User: My target is a minor capsid protein from Bacillota, or possibly one domain of it: MIREYLNQTATLKTTINYNEYGEPVASEKVIPCRFEMKRKLVRDRTGNQVVSEATMYCIEPISPDDRVVYSDKEYAVISVLEVVDLDGNIIYYEVDL

The starting minibinder is: MTEEQKEKLLELLKKIFPDRDVRFDDDDDRFIYKNDNGFIIYIFIDPSDKNSKYYPEVKEILQ

The predicted pose of the binder on its target:
């Protein structure tokens, strides 16, 4: 089961609002994950090549606008890839950070 | 995985996802399609998943 491979934790930060100074207000959620430190060149949402420092595997839906905290480091989401089974169900996400 | 297995899996996946343009991505060695929003979706094939309704077909191809 994919859940058995997700034996680490990360904090998912989702922007839910902006305060009166225009600063983002985030909701924080601890999620199970597998976190792999791996430098690779990837493409972001705009097609620009950027260096990804890590890939996170998780079953929680991740927005490209979210941020991820792992081991006291905060990462911006570069890309989110959906993985489906043969019934067309999303079974996990691969997130480049 | 052999080229023959890859082609047989692709034929199977096109039957499973008939409304999708399923292809094999040589860069990532994965089967993919684009969803209605244009995002790339990866297809996970677990040949050991006996609960899959496609278990017999996948097992036959990958044996």
């Amino acid at each position: 089961m994919i859940r058995e491979y997700l034996n680490q934790t990360a904090t998912l930060k989702t922007t839910i609002n902006y305060n009166e100074y225009g600063e983002p207000v985030a909701s924080e959620k601890v999620i199970p994950c597998r976190f792999e430190m791996k430098r690779k060149l990837v493409r972001d949402r705009t097609g620009n090549q950027v260096v990804s420092e890590a890939t996170m595997y998780c079953i929680e839906p991740i927005s490209p606008d979210d941020r991820v905290v792992y081991s006291d480091k905060e990462y911006a989401v570069i890309s989110v890839l959906e993985v489906v089974d043969l019934d067309g169900n999303i079974i996990y996400y691969e997130v480049d950070l | 995985m052999t080229e023959e297995q890859k082609e047989k899996l692709l034929e199977l996946l096109k039957k499973i996802f008939p409304d999708r343009d399923v292809r094999f991505d040589d860069d990532d060695d994965r089967f993919i399609y684009k969803n209605d929003n244009g995002f790339i979706i990866y297809i996970f094939i677990d040949p050991s998943d006996k609960n899959s309704k496609y278990y017999p077909e996948v097992k036959e191809i990958l044996q």

Where does it sit?

Reply: It lies along an exposed target strand and the loop that follows. The binder's third strand pairs with target E82 and V84 through backbone hydrogen bonds, while binder I16, F17 and Y54 gather around L86 in the target loop. Every structure and effect described here comes from a computed prediction, with nothing measured. Each candidate is made from, and compared with, the best design so far, called the template.

User: Replacements always refer to the binder. I16 touches target L86, Y33 grazes V84, and Y42 lies against L81 and V83. Does I16L+Y33F+Y42T weaken the interaction?

Reply: Yes, it is predicted to weaken. L16 and T42 keep the same partners and F33 loses its slight contact, while new contacts appear elsewhere with target L81 and D87. These changes do not explain the decline.

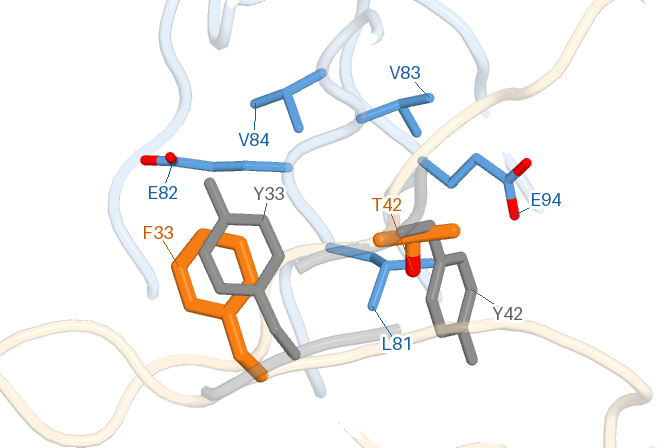
Y42T and Y33F near target L81 to V84, with old side chains gray, new ones orange and target residues blue. The close-ups each come from a single predicted structure, whose polar contacts are dashed; the text counts only contacts that most of the models share.

User: F39, on the third strand, has no steady target contact. How does the F39I candidate bind compared with the template?

Reply: Its predicted binding is about the same. I39 also stays clear of the target, which probably explains the indifference.

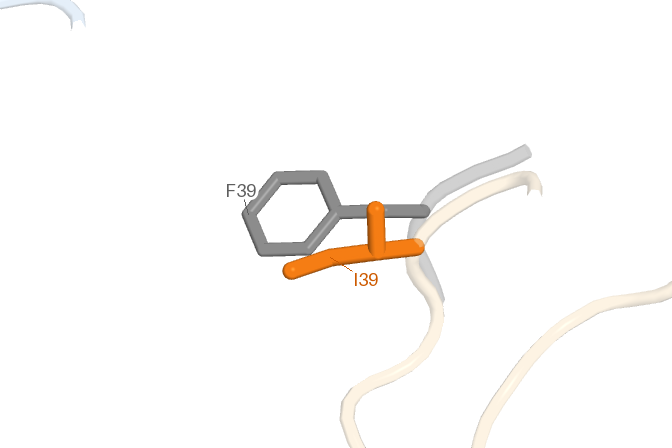
F39I, with no target residue close enough to draw.

User: L13 grazes target L86, I43 grazes V84 and L86, and F44 bonds to the V84 backbone and touches I91. Is L13A+I43Q+F44Y likely to reinforce the interaction?

Reply: No, it is likely to be severely undermined, and the binder can no longer be placed reliably. Shrinking one hydrophobic residue and making another polar may disturb its core, though no replacement is isolated.

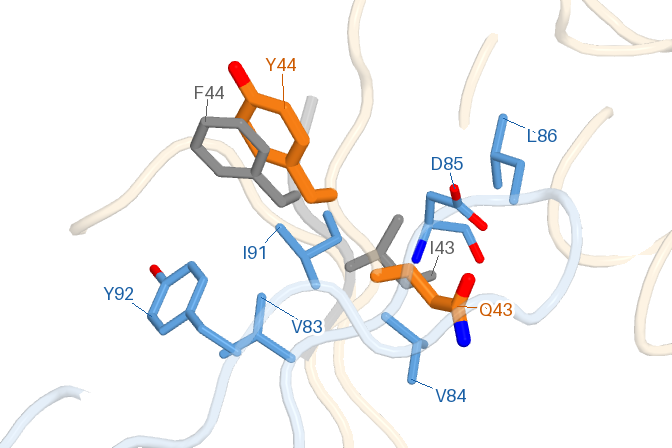
F44Y and I43Q near target V84, L86 and I91.

User: On the pairing strand, I41 touches target E82 and V84, Y42 covers L81 and V83, and F44 meets I91. Could you help me understand how I41V+Y42E+F44H affects recognition?

Reply: Predicted recognition improves, and this becomes the template. V41 and H44 keep their predecessors' contacts, and E42 retains only the backbone bonds. Binder F39 now reaches target P64 and V80, and I40 reaches L81, although F17 lets go and R30 loses its salt bridge to target E94. The strand may seat better overall, but the credit belongs to the set.

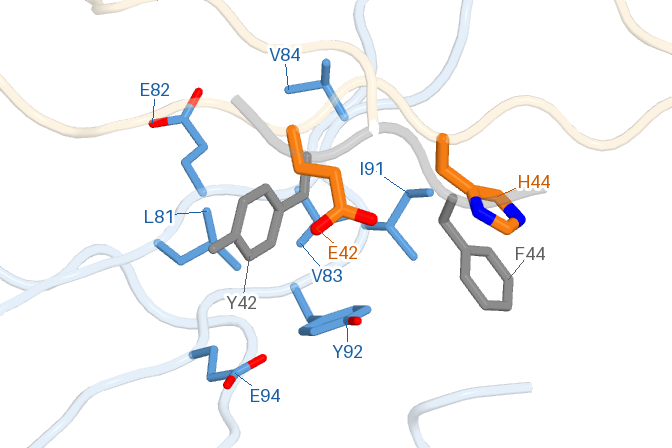
Y42E and F44H near target L81, V83 and I91.

User: I16 grazes target L86, Y54 rests on it, F39 covers P64 and V80, and E42 pairs with E82 and V84. Does I16Y+F39M+E42Q+Y54F weaken the interaction?

Reply: Yes, the modelled interaction weakens. M39 trades target P64 for E82, Q42 adds L81, and F54 adds D87. Binder I45 leaves L86, and S52 and K53 lose hydrogen bonds to D87. Several small disturbances may add up.

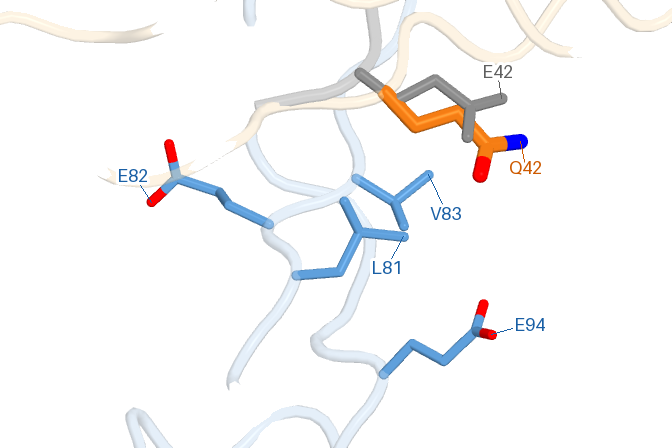
E42Q near target L81, E82 and V83.

User: L13 and R30 brush target L86 and L81 respectively, with F39 and E42 placed as before. How does L13I+R30T+F39M+E42I compare?

Reply: It is expected to bind much as the template does. I42 lies against target L81 and V83, M39 again trades P64 for E82, and T30 makes no steady contact. Gains and losses may cancel.

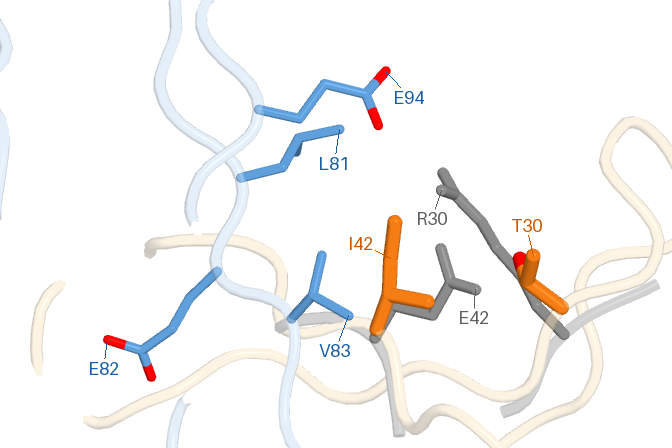
E42I and R30T near target L81, V83 and E94.

User: I40 touches target L81, I43 skims V84 and L86, and H44 meets I91. Is I40H+I43Y+H44Y likely to reinforce the interaction?

Reply: No, it is likely undermined. Backbone pairing persists and Y44 still meets I91, but H40 leaves L81 and Y43 only skims V84. Bulkier rings may fit this strand poorly, though their effects cannot be separated.

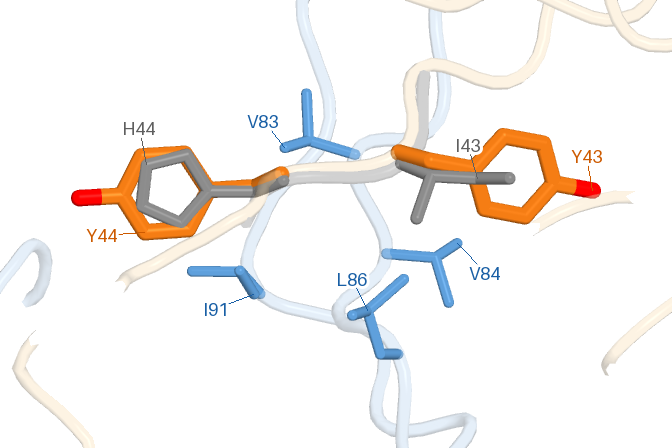
H44Y and I43Y near target V84, L86 and I91.

User: R30 brushes target L81, E42 pairs with E82 and V84, and the K53 backbone bonds to D87. What does R30W+E42V+K53Y do to recognition?

Reply: Predicted recognition suffers greatly. W30 and V42 gain hydrophobic contact with target L81, but Y53 disengages, binder F39 leaves P64 and V80, and I40 loses its backbone bond to E82. Crowding near L81 may lift that end of the strand.

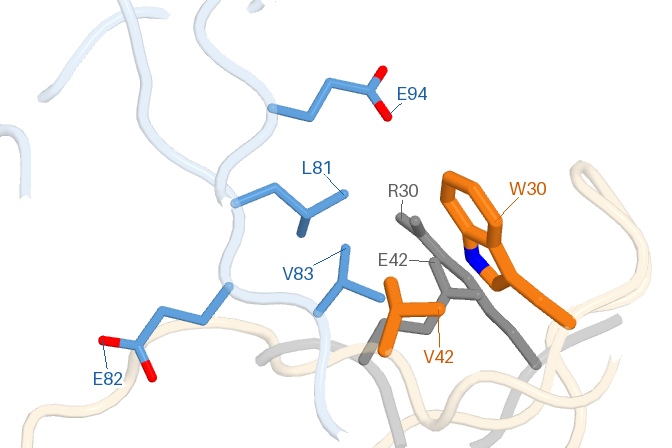
E42V and R30W near target L81, V83 and E94.

User: Binder loop residue I45 rests on target L86, with R30 near L81 and H44 against I91. Does R30Q+H44Y+I45E weaken the interaction?

Reply: Yes, the prediction is much weaker. Q30 and Y44 keep the old contacts, but E45 only grazes L86, and the binder's hydrogen bonds to D87 disappear. A carboxylate plausibly suits neither the leucine nor its acidic neighbours, D85 and D87.

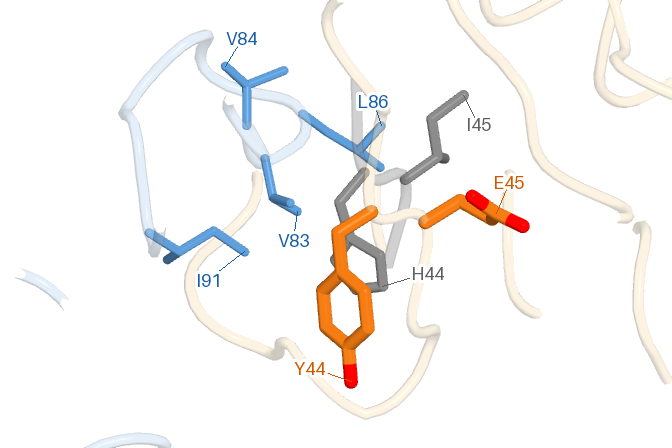
H44Y and I45E near target V84, L86 and I91.

User: How does I45T alone compare, changing that same contact with target L86?

Reply: It is predicted to bind more weakly than the template. T45 has no steady target contact, and binder K53 loses its bond to D87. Threonine is probably too small and polar to cover the leucine.

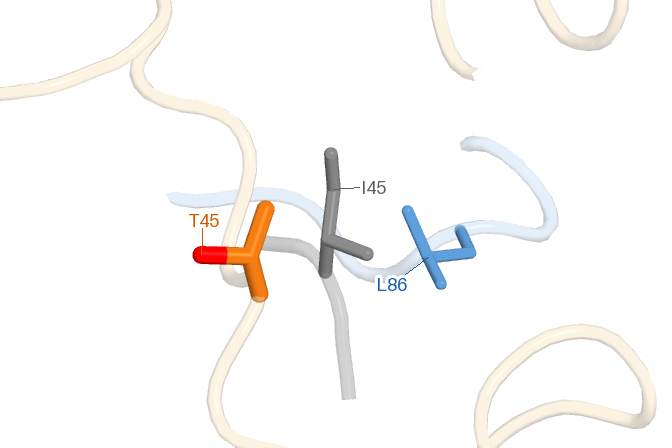
I45T beside target L86.

User: I16, in the first helix, only skims target L86. Is I16M likely to reinforce the interaction?

Reply: No, it is likely undermined. M16 makes fuller contact with L86, yet binder S52 and K53 lose their bonds to D87. The longer chain may nudge the target loop, though the cause is uncertain.

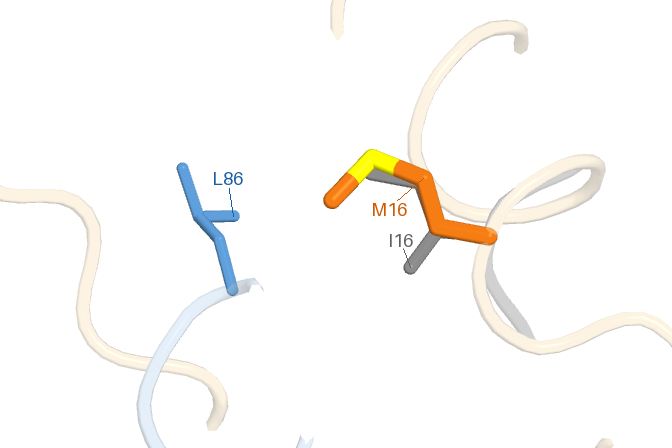
I16M beside target L86.

User: I40 touches target L81 and bonds to the E82 backbone. How does I40A affect recognition?

Reply: Predicted recognition looks essentially the same. A40 keeps the backbone bond, and binder E42 takes over contact with L81, perhaps compensating for the missing side chain.

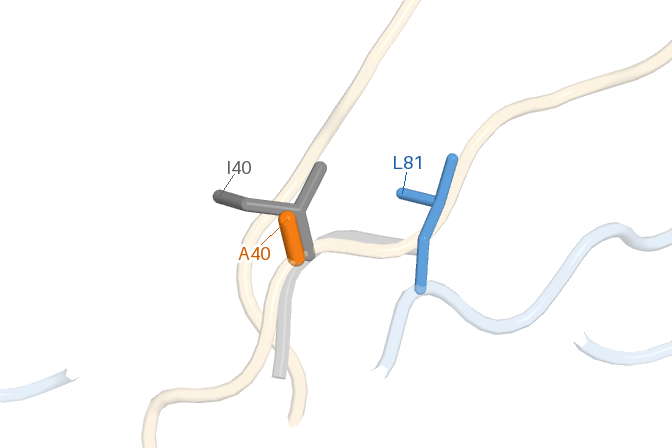
I40A beside target L81.

User: F39 sits against target P64 and V80. Does F39L weaken the interaction?

Reply: No, the predicted interaction tightens, and F39L joins the template. Leucine keeps both partners and may fit this hydrophobic patch more comfortably than a rigid ring. Binder R30 and E42 settle against L81, and F17 against L86. The I45 contact and the D87 hydrogen bonds drop out, so losing them cannot alone explain the earlier setbacks.

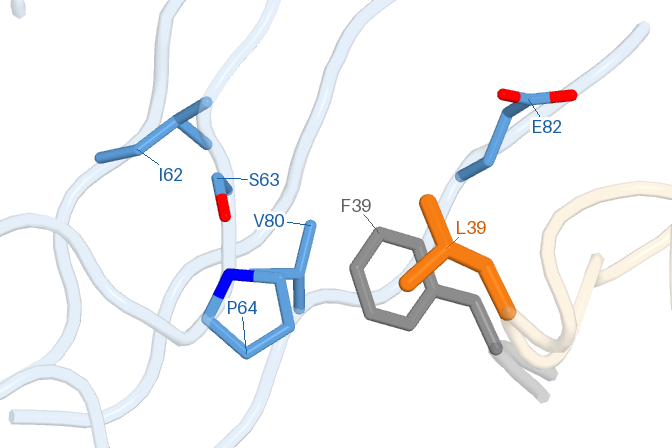
F39L near target P64, V80 and E82.

User: V41 touches target E82 and V84. How does restoring isoleucine with V41I compare?

Reply: Predicted binding is weaker. I41 has the same partners, and binder L39 adds contact with E82, so the contacts offer no clear cause. Space for the extra carbon may be limited.

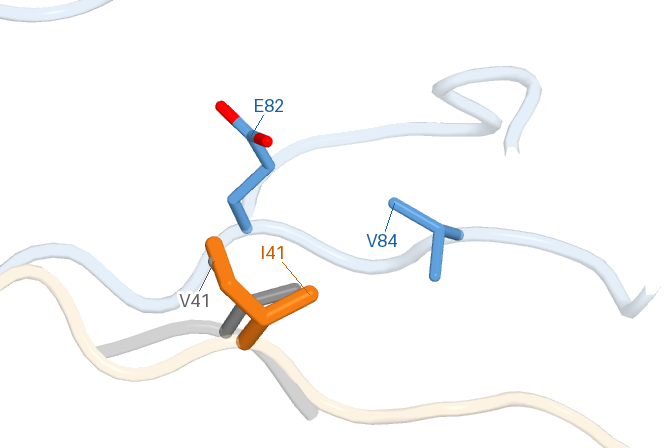
V41I beside target E82 and V84.

User: L39 covers target P64 and V80, V41 touches E82 and V84, I43 skims V84 and L86, and H44 meets V84 and I91. Is L39S+V41I+I43S+H44R likely to reinforce the interaction?

Reply: No, it is likely to be badly undermined, and the binder shifts. S39 loses contact, I41 moves to V80 and E82, and S43 bonds to E82. R44 takes over the pairing with E82 and V84, adding a hydrogen bond to target Y92 and a salt bridge to E94. These polar links apparently cannot make up for the lost hydrophobic fit and strand alignment.

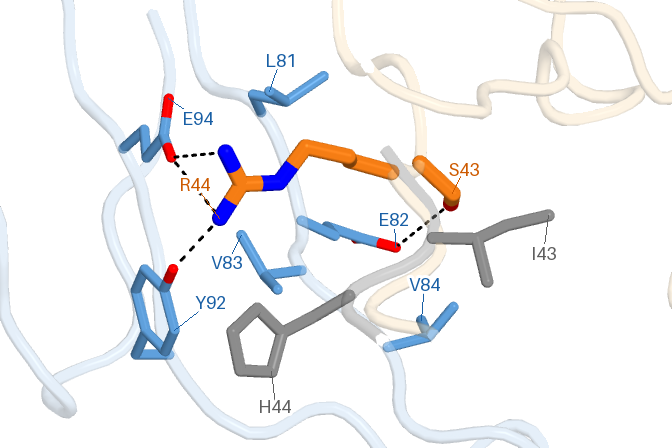
H44R and I43S near target E82, Y92 and E94, with the old binder laid onto the new pose.

User: Returning to V41, against target E82 and V84, what does V41G do to recognition?

Reply: Recognition is predicted to suffer. G41 only brushes L81 and E82, although binder Y33 moves in on E82 and V84. Glycine removes the side chain and favors strands less than valine does, and either could matter.

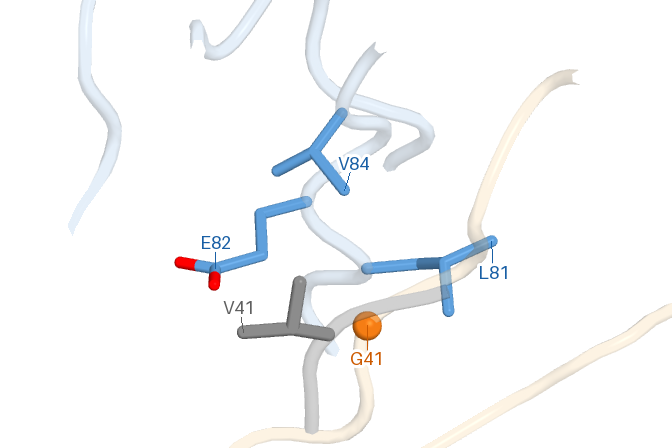
V41G near target L81, E82 and V84.

User: I40 still touches target L81 and pairs with E82. Does I40V weaken the interaction?

Reply: No, the modelled interaction is essentially unaffected. V40 keeps both contacts, consistent with the tolerance seen for alanine.

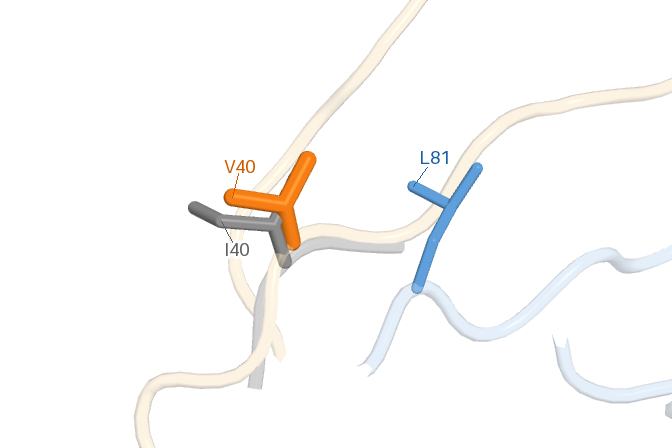
I40V beside target L81.

User: L13 grazes target L86, loop residue D21 has no steady contact, L39 covers P64 and V80, and I40 meets L81 and E82. How does L13A+D21N+L39I+I40L compare?

Reply: It is predicted to bind more tightly and becomes the template. I39 and L40 keep the same partners, while A13 and N21 stay off the target. Binder I43 and I45 close onto L86, perhaps outweighing an unfavorable approach of binder D49 to target D85. No single replacement can take the credit, but L13A, earlier part of a large loss, is tolerated in this company.

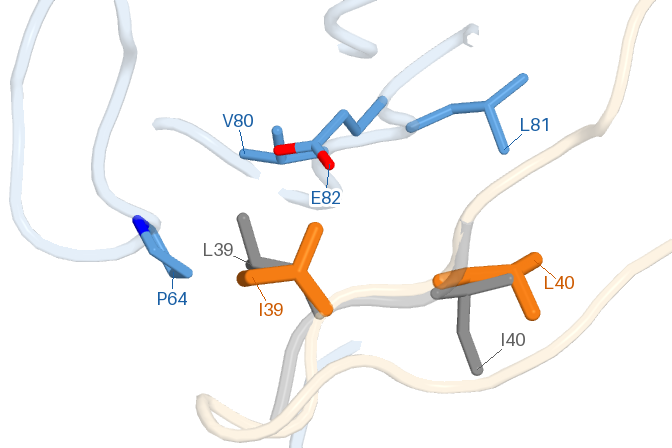
I40L and L39I near target P64, V80, L81 and E82.

User: E3, in the first helix, makes no steady target contact. Is E3L likely to reinforce the interaction?

Reply: No, it is likely left as is. L3 does not engage the target either, presumably being too far away.

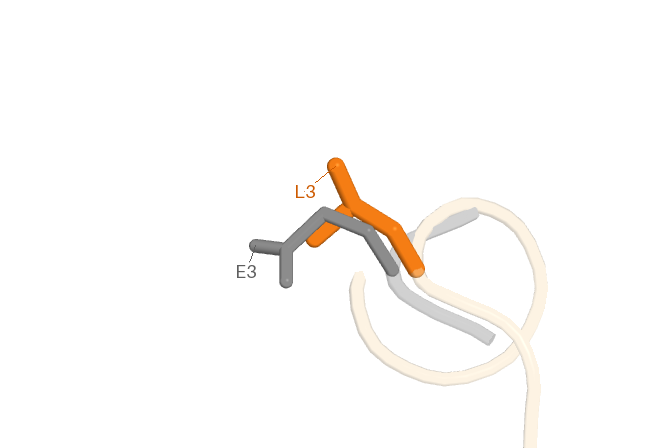
E3L, with no target residue close enough to draw.

User: Which design comes out best overall?

Reply: The one carrying L13A+D21N+F39I+I40L+I41V+Y42E+F44H, which has a confidently modelled interface and is predicted to bind far better than the start: MTEEQKEKLLELAKKIFPDRNVRFDDDDDRFIYKNDNGILVEIHIDPSDKNSKYYPEVKEILQ

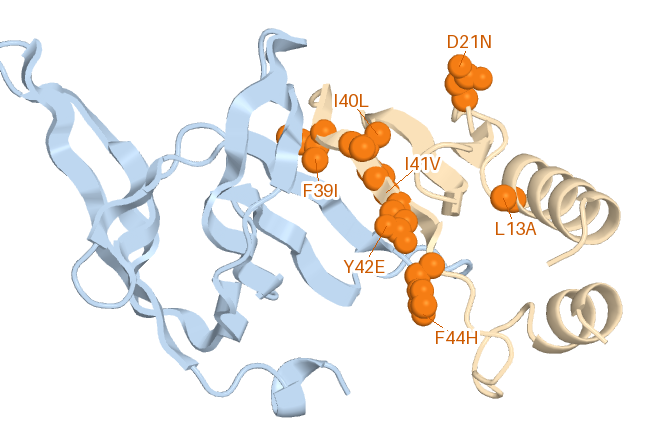
The final complex, with the target pale blue, the binder pale orange and side chains that differ from the start as orange spheres.

User: What does this target want from a binder?

Reply: The predictions favor a strand whose backbone, at binder positions 40, 42 and 44, pairs with target E82 and V84. Position 39 does well with a branched aliphatic side chain once it reaches target P64 and V80. Position 41 prefers valine to either isoleucine or glycine, whereas position 40 accepts several aliphatic sizes. Glutamate at 42 and histidine at 44 serve well, though neither is tested alone.

They also favor a hydrophobic cradle for target L86, formed by binder I16, F17, I43, I45 and Y54, with S52 and K53 offering hydrogen bonds to D87 that appear dispensable. They disfavor polar or acidic residues at 45, methionine at 16, and combinations that crowd the pairing strand or strip its hydrophobic side chains. Added contacts alone do not ensure a better prediction, so side chains should be sized to keep that strand seated.